Client: The target is a glutaminase from Microbacteriaceae: MNDPVAGIREMLSRAVVVLDHAGARDEAIARFVSPRRRLGFTRPAVMLPLGRVWRLGVLLLERDATVYATGSITRVTEPVRPNYQSLSAEQRRGYRAAAFKGGFAQGETVNFDATVIELDATQLRSSRGPLFLRGDSALVRWSRSAPDDDATDLESYLSDRVSLLVNPPEGA

The starting binder is a nanobody: QVQLQESGGGLVQAGGSLRLSCAASGNPLSLLEMGWYRQAPGKEREFVAAIVLKSITLYADSVKGRFTISRDNAKNTVYLQMNSLKPEDTAVYYCASGGGEYWGQGTQVTVSS

Co-folded model of the target and the binder:
């Protein structure tokens, strides 16, 4: 069969089944809403929750098999001084405060700025993102700086990353 | 359209080892998950081990640490290495693909005390 998108969908579906059955630890995914000024008030930044994903390195995977290119990550922390935090434009501190205001649990990891990967053969053949097609082969760019010759086939990539969540190394 | 052929069963003394093989052919998408189930007389068929995608392995608690599933993707062959065999491992072992959509005919494993 020369339908590589059907192959990608089946591989992602099998990964979801394994991860869900194992109760693998998932993480939040959210949309970052920038601070803005309106009518003399500064509306602070917030992370709006979008759901749960399994983080598989450069890919994020939802239970409905939607796949994302991994974006940025922050960890939920309570602001030390509310007025300082609400006025700050400092990027990393702002992301942490926005996640707290979004109501995520203390210490929880929140993924944001992730981009949905459309499973379309034409788009995947021209993709510069983490998932792409070379001919009928599905490949993963495991880092943004890695050359395409270092790409790993999707089946191997998923196998390795899912194994880490399902069979985590003891004592590591 | 999947064909599964088991081999490697037999009679072995407790504490011994056997290696089962399952040669598979057919639709590659149906072979993304392959595994072993077993059925003792008068009992329901039970899950033993599976390999998903290239190398994700899953085991029933009763065989963890004693059995190892592996896969030779070039030959489309899945193996079950069974060590430290016990009489309660006596069963017909079936290869399956697609989470039980396709089954082989089974191979008998008998472990004597």
């Amino acid at each position: 069969m020369n339908d590589p998108v059907a192959g990608i969908r089946e591989m992602l579906s099998r990964a979801v089944v394994v991860l869900d059955h194992a109760g693998a630890r998932d993480e939040a995914i959210a949309r970052f809403v920038s601070p803005r000024r309106r009518l003399g008030f500064t509306r602070p930044a917030v992370m709006l929750p979008l759901g749960r994903v399994w983080r598989l390195g450069v890919l994020l995977l939802e239970r409905d098999a939607t796949v994302y290119a991994t974006g940025s990550i922050t960890r939920v922390t309570e602001p030390v001084r509310p007025n300082y935090q609400s006025l700050s434009a400092e990027q990393r501190r702002g992301y942490r405060a926005a996640a707290f205001k979004g109501g995520f649990a203390q210490g929880e990891t929140v993924n944001f700025d992730a981009t949905v990967i459309e499973l379309d053969a034409t788009q995947l053949r021209s993709s510069r993102g983490p998932l792409f097609l070379r001919g009928d082969s599905a490949l993963v760019r495991w880092s943004r700086s890695a050359p395409d010759d270092d790409a790993t086939d999707l089946e191997s990539y998923l196998s390795d990353r899912v194994s880490l969540l399902v069979n985590p190394p003891e004592g590591a | 359209q999947v064909q599964l052929q088991e081999s490697g069963g037999g009679l072995v003394q407790a504490g011994g080892s056997l290696r089962l093989s399952c040669a598979a052919s057919g639709n590659p998408l149906s072979l993304l998950e392959m595994g072993w189930y077993r059925q003792a007389p008068g009992k329901e068929r039970e899950f033993v081990a599976a390999i998903v995608l290239k190398s994700i392995t899953l085991y029933a608690d009763s065989v963890k640490g004693r059995f190892t599933i592996s896969r030779d993707n070039a030959k489309n062959t899945v193996y079950l290495q069974m060590n430290s065999l016990k009489p309660e491992d006596t069963a017909v072992y079936y290869c399956a693909s697609g989470g039980g959509e396709y089954w082989g005919q089974g191979t008998q494993v008998t472990v004597s005390s």

How does it sit?

Consultant: All structures and binding outcomes here are computed predictions rather than measurements. Numbering is sequential along each chain, with no antibody scheme.

The nanobody straddles two helical stretches. In its CDR1, L29 and L32 rest against target E10, L32 also meets target M11, and E33 forms a salt bridge with target R14. In CDR2, V52 touches target V18, while L53 reaches target M11, E155 and L158. Binder K54 pairs with target D153 and hydrogen-bonds to E155 and S156. Binder S55 and I56 hydrogen-bond to target S159, and T57 to target N167.

Client: In the first trial, does L32F compromise binding relative to the starting design?

Consultant: Yes, predicted binding suffers badly. The leucine fits against target E10 and M11, whereas the phenylalanine variant cannot be placed reliably. A rigid ring may be too bulky in this arrangement of the interface. The start remains the incumbent, our best design so far.

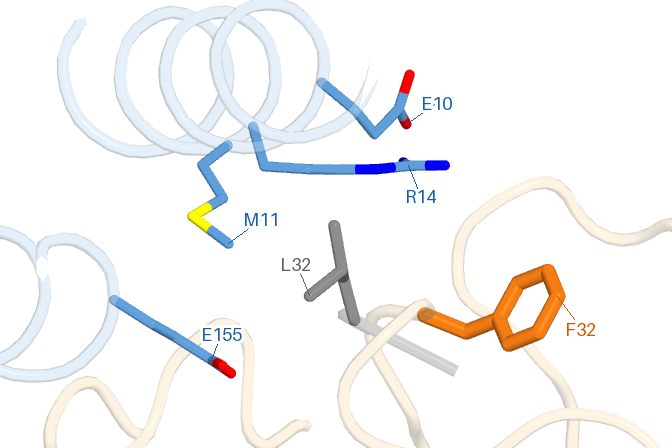
L32F is overlaid on the starting pose near target E10 and M11, with the old side chain gray, the new orange and target residues blue. These views use one predicted model apiece and draw its polar contacts as dashes; the description keeps to bonds found in a majority of the models.

Client: If I56V were the only difference from the incumbent, would binding remain the same?

Consultant: Yes, it is predicted to stay about the same. Valine, one carbon smaller, still touches target S159 and V162. The backbone hydrogen bond to S159 goes, perhaps offset by binder L53 meeting S159 and binder L58 meeting target V18. The change is not kept.

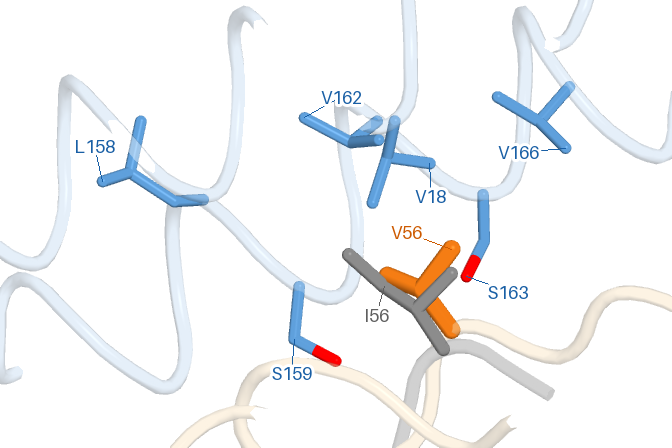
I56V is shown with target V18, S159 and V162.

Client: Judge the L29F/V52A/S55R/G98N variant: does binding drop?

Consultant: Yes, the predicted drop is steep, and no dependable bound structure emerges. Alanine offers target V18 less surface than valine, and arginine may disrupt the serine's hydrogen bonds to target S159. The changes near target E10 and R14 could matter too, so the blame is unresolved.

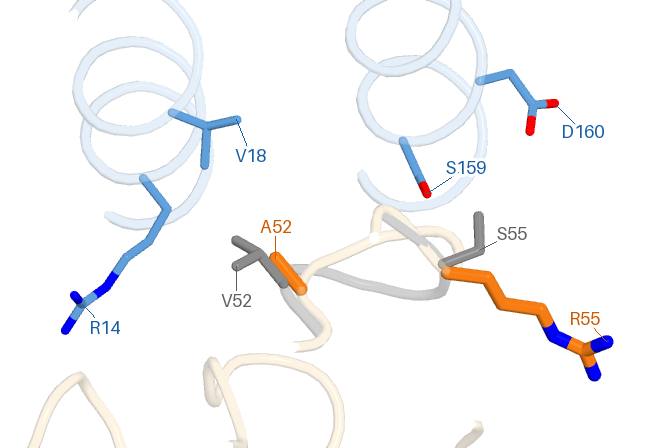
V52A and S55R are overlaid on the incumbent's pose near target V18 and S159.

Client: Does L29Y/L32V compromise binding?

Consultant: Yes, severely in the prediction, leaving the binder's placement uncertain. Both leucines lie against target E10. Tyrosine adds bulk there, while the shorter valine may fail to reach target M11. Neither change is kept.

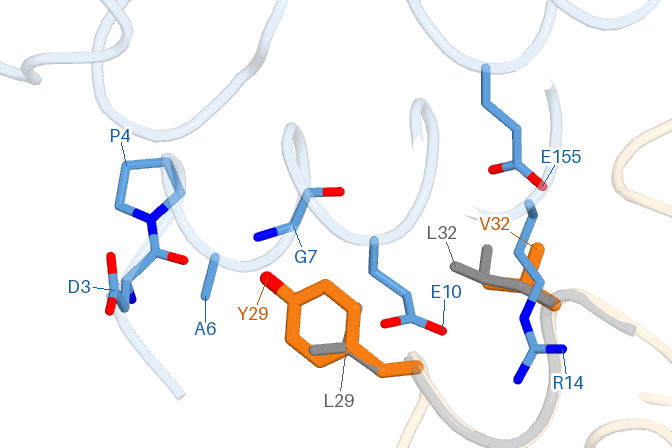
L29Y/L32V is overlaid on the incumbent's pose near target G7, E10 and R14.

Client: If L53F/I56F were the only difference, would binding remain the same?

Consultant: Yes, computed binding is roughly level. Binder F53 adds target R14, A15 and S159 to the leucine's contacts, and binder F56 reaches target V18, S163 and V166. However, binder K54 loses its hydrogen bonds to target E155 and S156, which may cancel the benefit of broader packing. The incumbent stays.

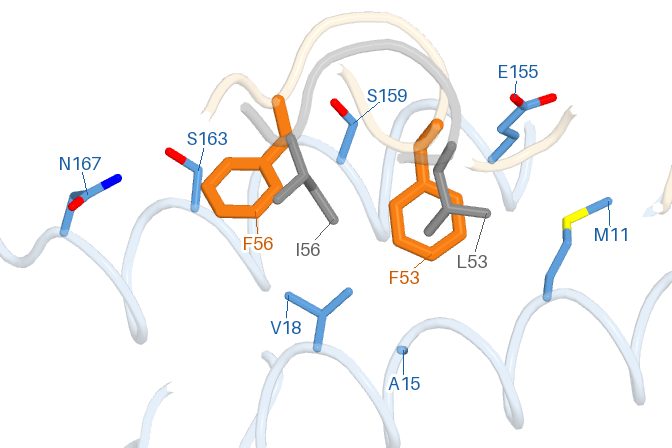
L53F/I56F is shown with target M11, A15, V18 and S163.

Client: Judge L29Y/L32W: does binding drop?

Consultant: Yes, it is expected to drop sharply. Two large aromatics replace the leucines beside target E10 and M11, and no convincing fit results. Crowding is plausible, though either ring could be responsible.

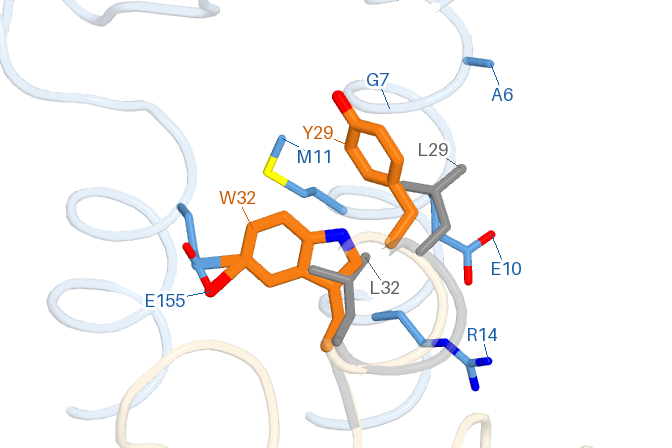
L29Y/L32W is shown with target G7, E10 and M11.

Client: Does I56F/G98R compromise binding?

Consultant: No, it is a predicted improvement. In CDR3, G98 only grazes target R14, whereas arginine forms a salt bridge with target E10, despite lying near the positive R14. Binder F56 trades its backbone hydrogen bond to target S159 for added contact with V18, S163 and V166. Elsewhere, binder L29 shifts from target E10 to G7, and binder L53 leaves target E155 and L158.

The charge pair is an appealing explanation, but G98R is not tested alone. Both changes enter the incumbent.

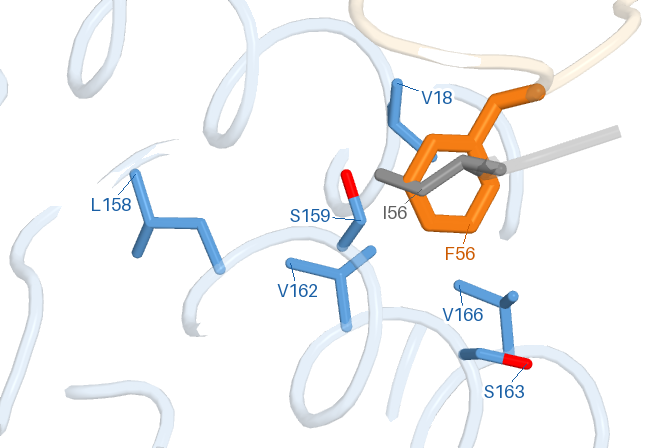
I56F is shown with target V18, S159, V162, S163 and V166.

Client: If L32N/L58N were the only difference from this new incumbent, would binding remain the same?

Consultant: No, modelled binding decreases greatly, with no trustworthy placement. Binder L32 lies against target E10, M11 and R14, and binder L58 against target H21. Asparagine probably replaces that packing poorly, since burying an amide is costly without hydrogen-bond partners.

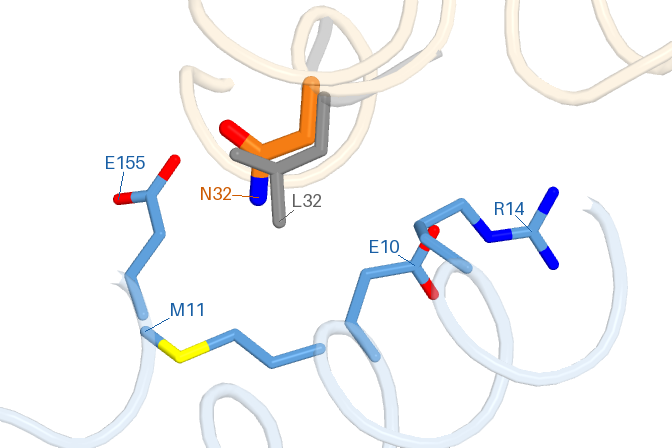
L32N is overlaid on the incumbent's pose near target E10, M11 and R14.

Client: Judge L53D/F56W/L58P/R98F: does binding drop?

Consultant: Yes, it plunges in the prediction, and the bound arrangement is unresolved. Aspartate puts a charge where leucine meets target R14 and A15, tryptophan enlarges the ring beside target V18 and V162, proline constrains the backbone, and phenylalanine cannot form the salt bridge with target E10. Any of these could hurt.

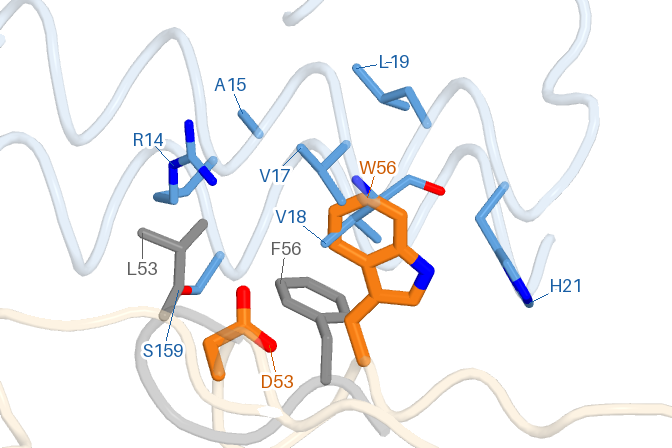
L53D and F56W are overlaid on the incumbent's pose near target R14, A15 and V18.

Client: Does L32F/L58N compromise binding?

Consultant: Yes, the predicted loss is large, without a reliable complex to inspect. The ring may again fit poorly beside target E10 and M11, while asparagine may give up the leucine's packing against target H21. Both leucines stay.

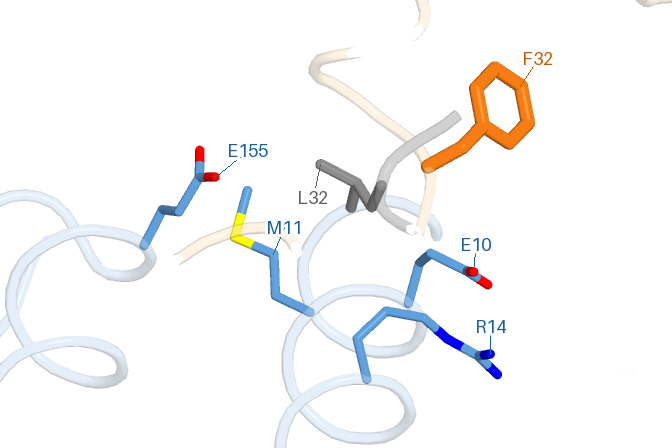
L32F is overlaid on the incumbent's pose near target E10, M11 and E155.

Client: With L53R/F56N as the only difference, would binding remain the same?

Consultant: No, it is predicted to be far weaker, with no settled fit. Arginine would put a positive charge beside target R14, which the leucine touches. Asparagine would remove the ring covering target V18, V162 and V166. Repulsion and lost hydrophobic contact are both plausible.

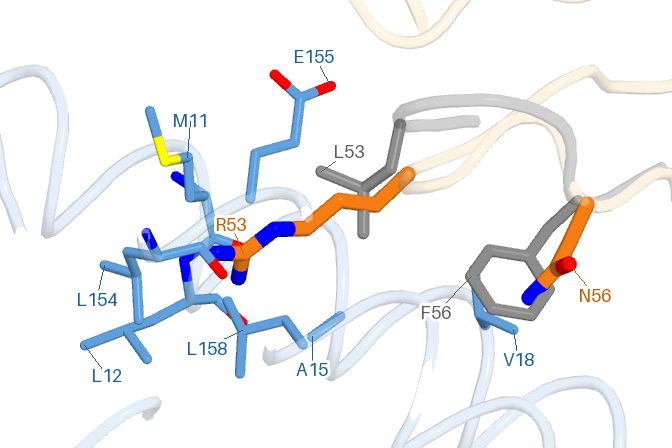
L53R/F56N is overlaid on the incumbent's pose near target M11, A15, V18 and L158.

Client: Judge L53M: does binding drop?

Consultant: No, predicted binding climbs. Methionine keeps the contacts with target R14 and A15 and also reaches L158, so its longer, flexible chain probably helps by bridging the two helical stretches. The gain comes even though binder L32 loses target M11 and binder K54 stops packing against target S156. L53M is carried forward.

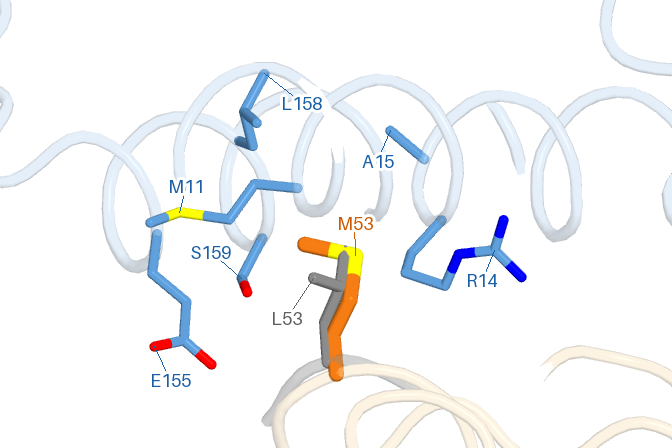
L53M is shown with target R14, A15 and L158.

Client: Does L32F/E33M compromise binding relative to that incumbent?

Consultant: Yes, heavily in the prediction, and the binder's position becomes uncertain. The pair enlarges the side chain against target E10 and R14 and removes the salt bridge to R14, apparently without compensation here. It is not kept.

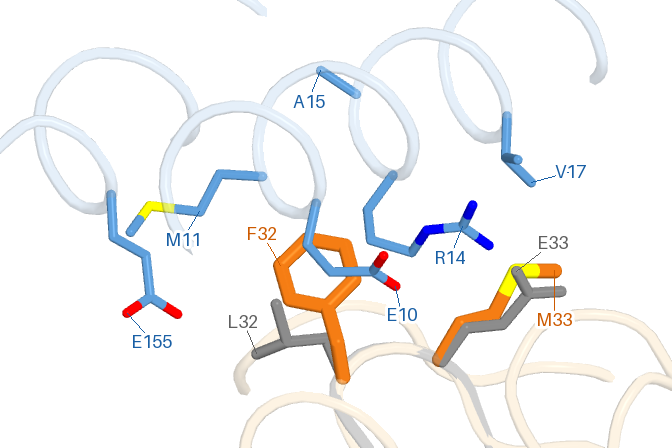
L32F/E33M is overlaid on the incumbent's pose near target E10, M11 and R14.

Client: If M53F/S55H/F56V/L58I were the only difference, would binding remain the same?

Consultant: No, it is expected to increase. Binder F53 keeps the methionine's partners and adds target M11, E155 and S159. Where binder S55 has no stable contact, histidine packs against and hydrogen-bonds to target S159 and D160. The smaller binder V56 still covers target S159, V162 and S163, and binder position 58 shifts from target H21 to V18.

Backbone hydrogen bonds also form from binder K54 to target S159 and from binder T57 to target N167. CDR2 seems better seated, though no single change can take the credit. All four are kept.

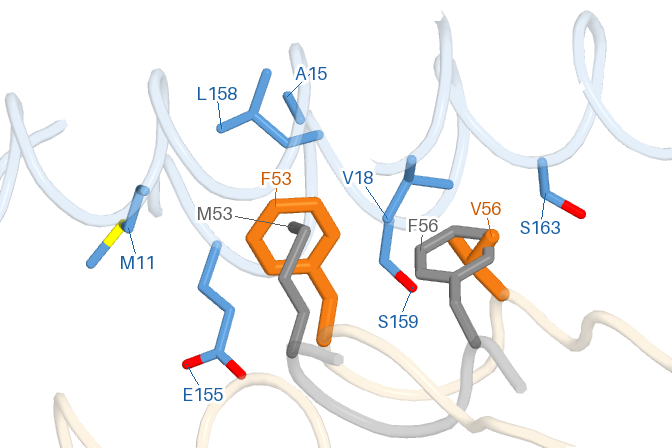
M53F and F56V are shown with target M11, A15, L158, S159 and S163.

Client: Judge L32F/E33M on this incumbent: does binding drop?

Consultant: No, this time predicted binding climbs. Binder F32 keeps the leucine's contacts with target E10, M11 and E155 but lets go of R14. Binder M33 exchanges the salt bridge for packing against target R14 and V17, and binder L29 gains target A6.

The same pair fares very badly before the four CDR2 changes, so its value depends on them as a group. Perhaps the remodelled loop positions CDR1 to accept the ring. Both changes join the incumbent.

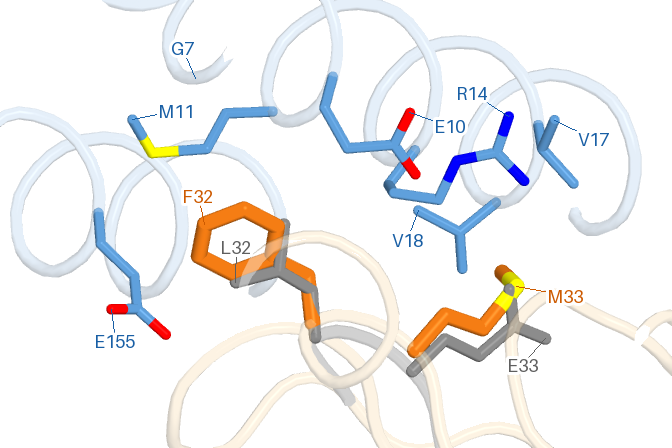
L32F/E33M is shown with target E10, M11, R14, V17 and E155.

Client: Does F32H/M33Y compromise binding?

Consultant: Yes, computed binding is much worse. Binder H32 loses target E10 but keeps M11 and gains a hydrogen bond to E155. Binder Y33 retains target R14 and V17 and adds V18. These contacts do not explain so large a loss, although burying more polar groups may contribute. The incumbent stands.

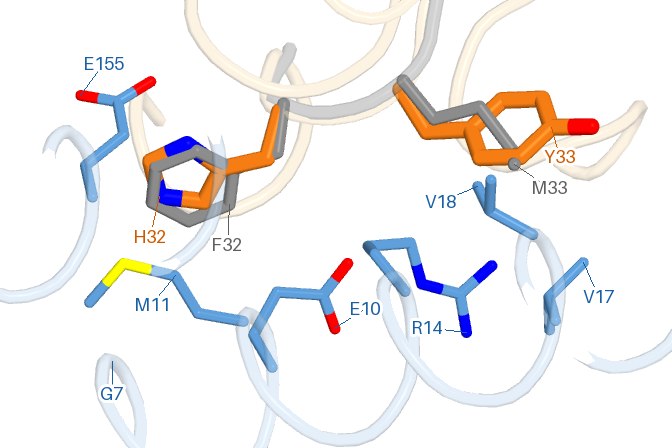
F32H/M33Y is shown with target M11, R14, V17, V18 and E155.

Client: With V52I/V56P as the only difference, would binding remain the same?

Consultant: No, a large decrease is predicted, with no credible bound arrangement. Both valines touch target V18, and binder V56 also lies along target S159, V162, S163 and V166. Isoleucine may crowd the site, while proline removes a backbone hydrogen-bond donor and may distort CDR2. Neither is kept.

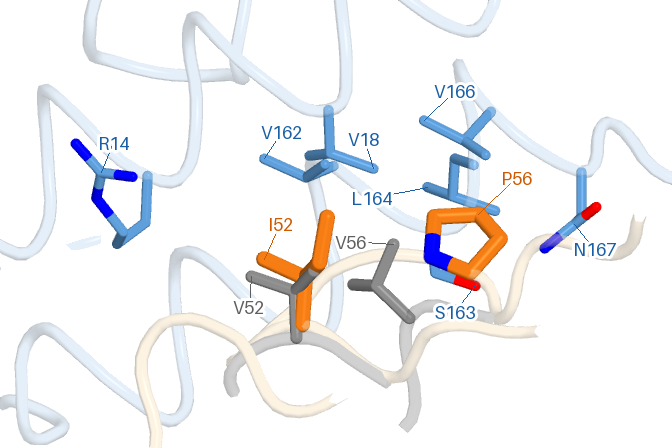
V52I/V56P is overlaid on the incumbent's pose near target V18, V162 and V166.

Client: Which design is best overall?

Consultant: The one carrying L32F/E33M/L53F/S55H/I56V/L58I/G98R: QVQLQESGGGLVQAGGSLRLSCAASGNPLSLFMMGWYRQAPGKEREFVAAIVFKHVTIYADSVKGRFTISRDNAKNTVYLQMNSLKPEDTAVYYCASRGGEYWGQGTQVTVSS

It is predicted to bind far better than the start, and its interface is modelled with confidence.

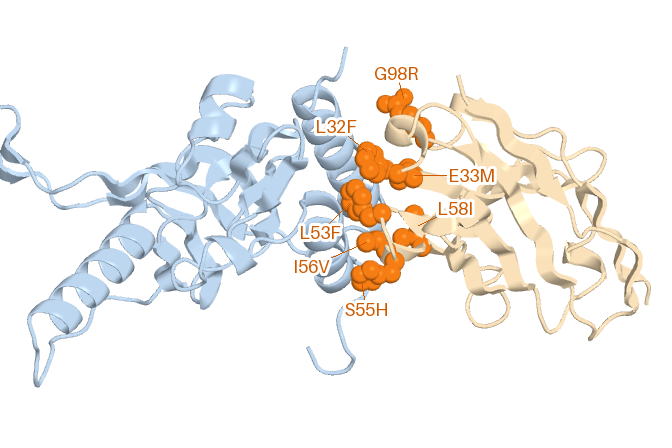
The whole final complex shows the target in pale blue, the binder in pale orange and side chains that differ from the start as orange spheres.

Client: What does this target want from a binder?

Consultant: The predictions favor hydrophobic packing across both helical stretches, bordered by polar contacts. At binder position 53, they favor methionine or phenylalanine, long enough to span target A15 and L158. Compact aliphatic residues at binder 52, 56 and 58 together cover target V18, H21, V162 and V166. Binder K54, H55 and T57 supply hydrogen bonds along target S156, S159, D160 and N167, while binder R98 pairs with target E10.

In CDR1, L29 rests on target A6 and G7. The predictions favor F32 against target M11 together with M33 against target R14 and V17, but only alongside the remodelled CDR2; otherwise L32 and E33 fare better.

They disfavor variants with polar residues at binder 32 or 58, charges at 53, aromatics at 29 or proline in CDR2. Those warnings come from combined changes, so each is tentative for its own position.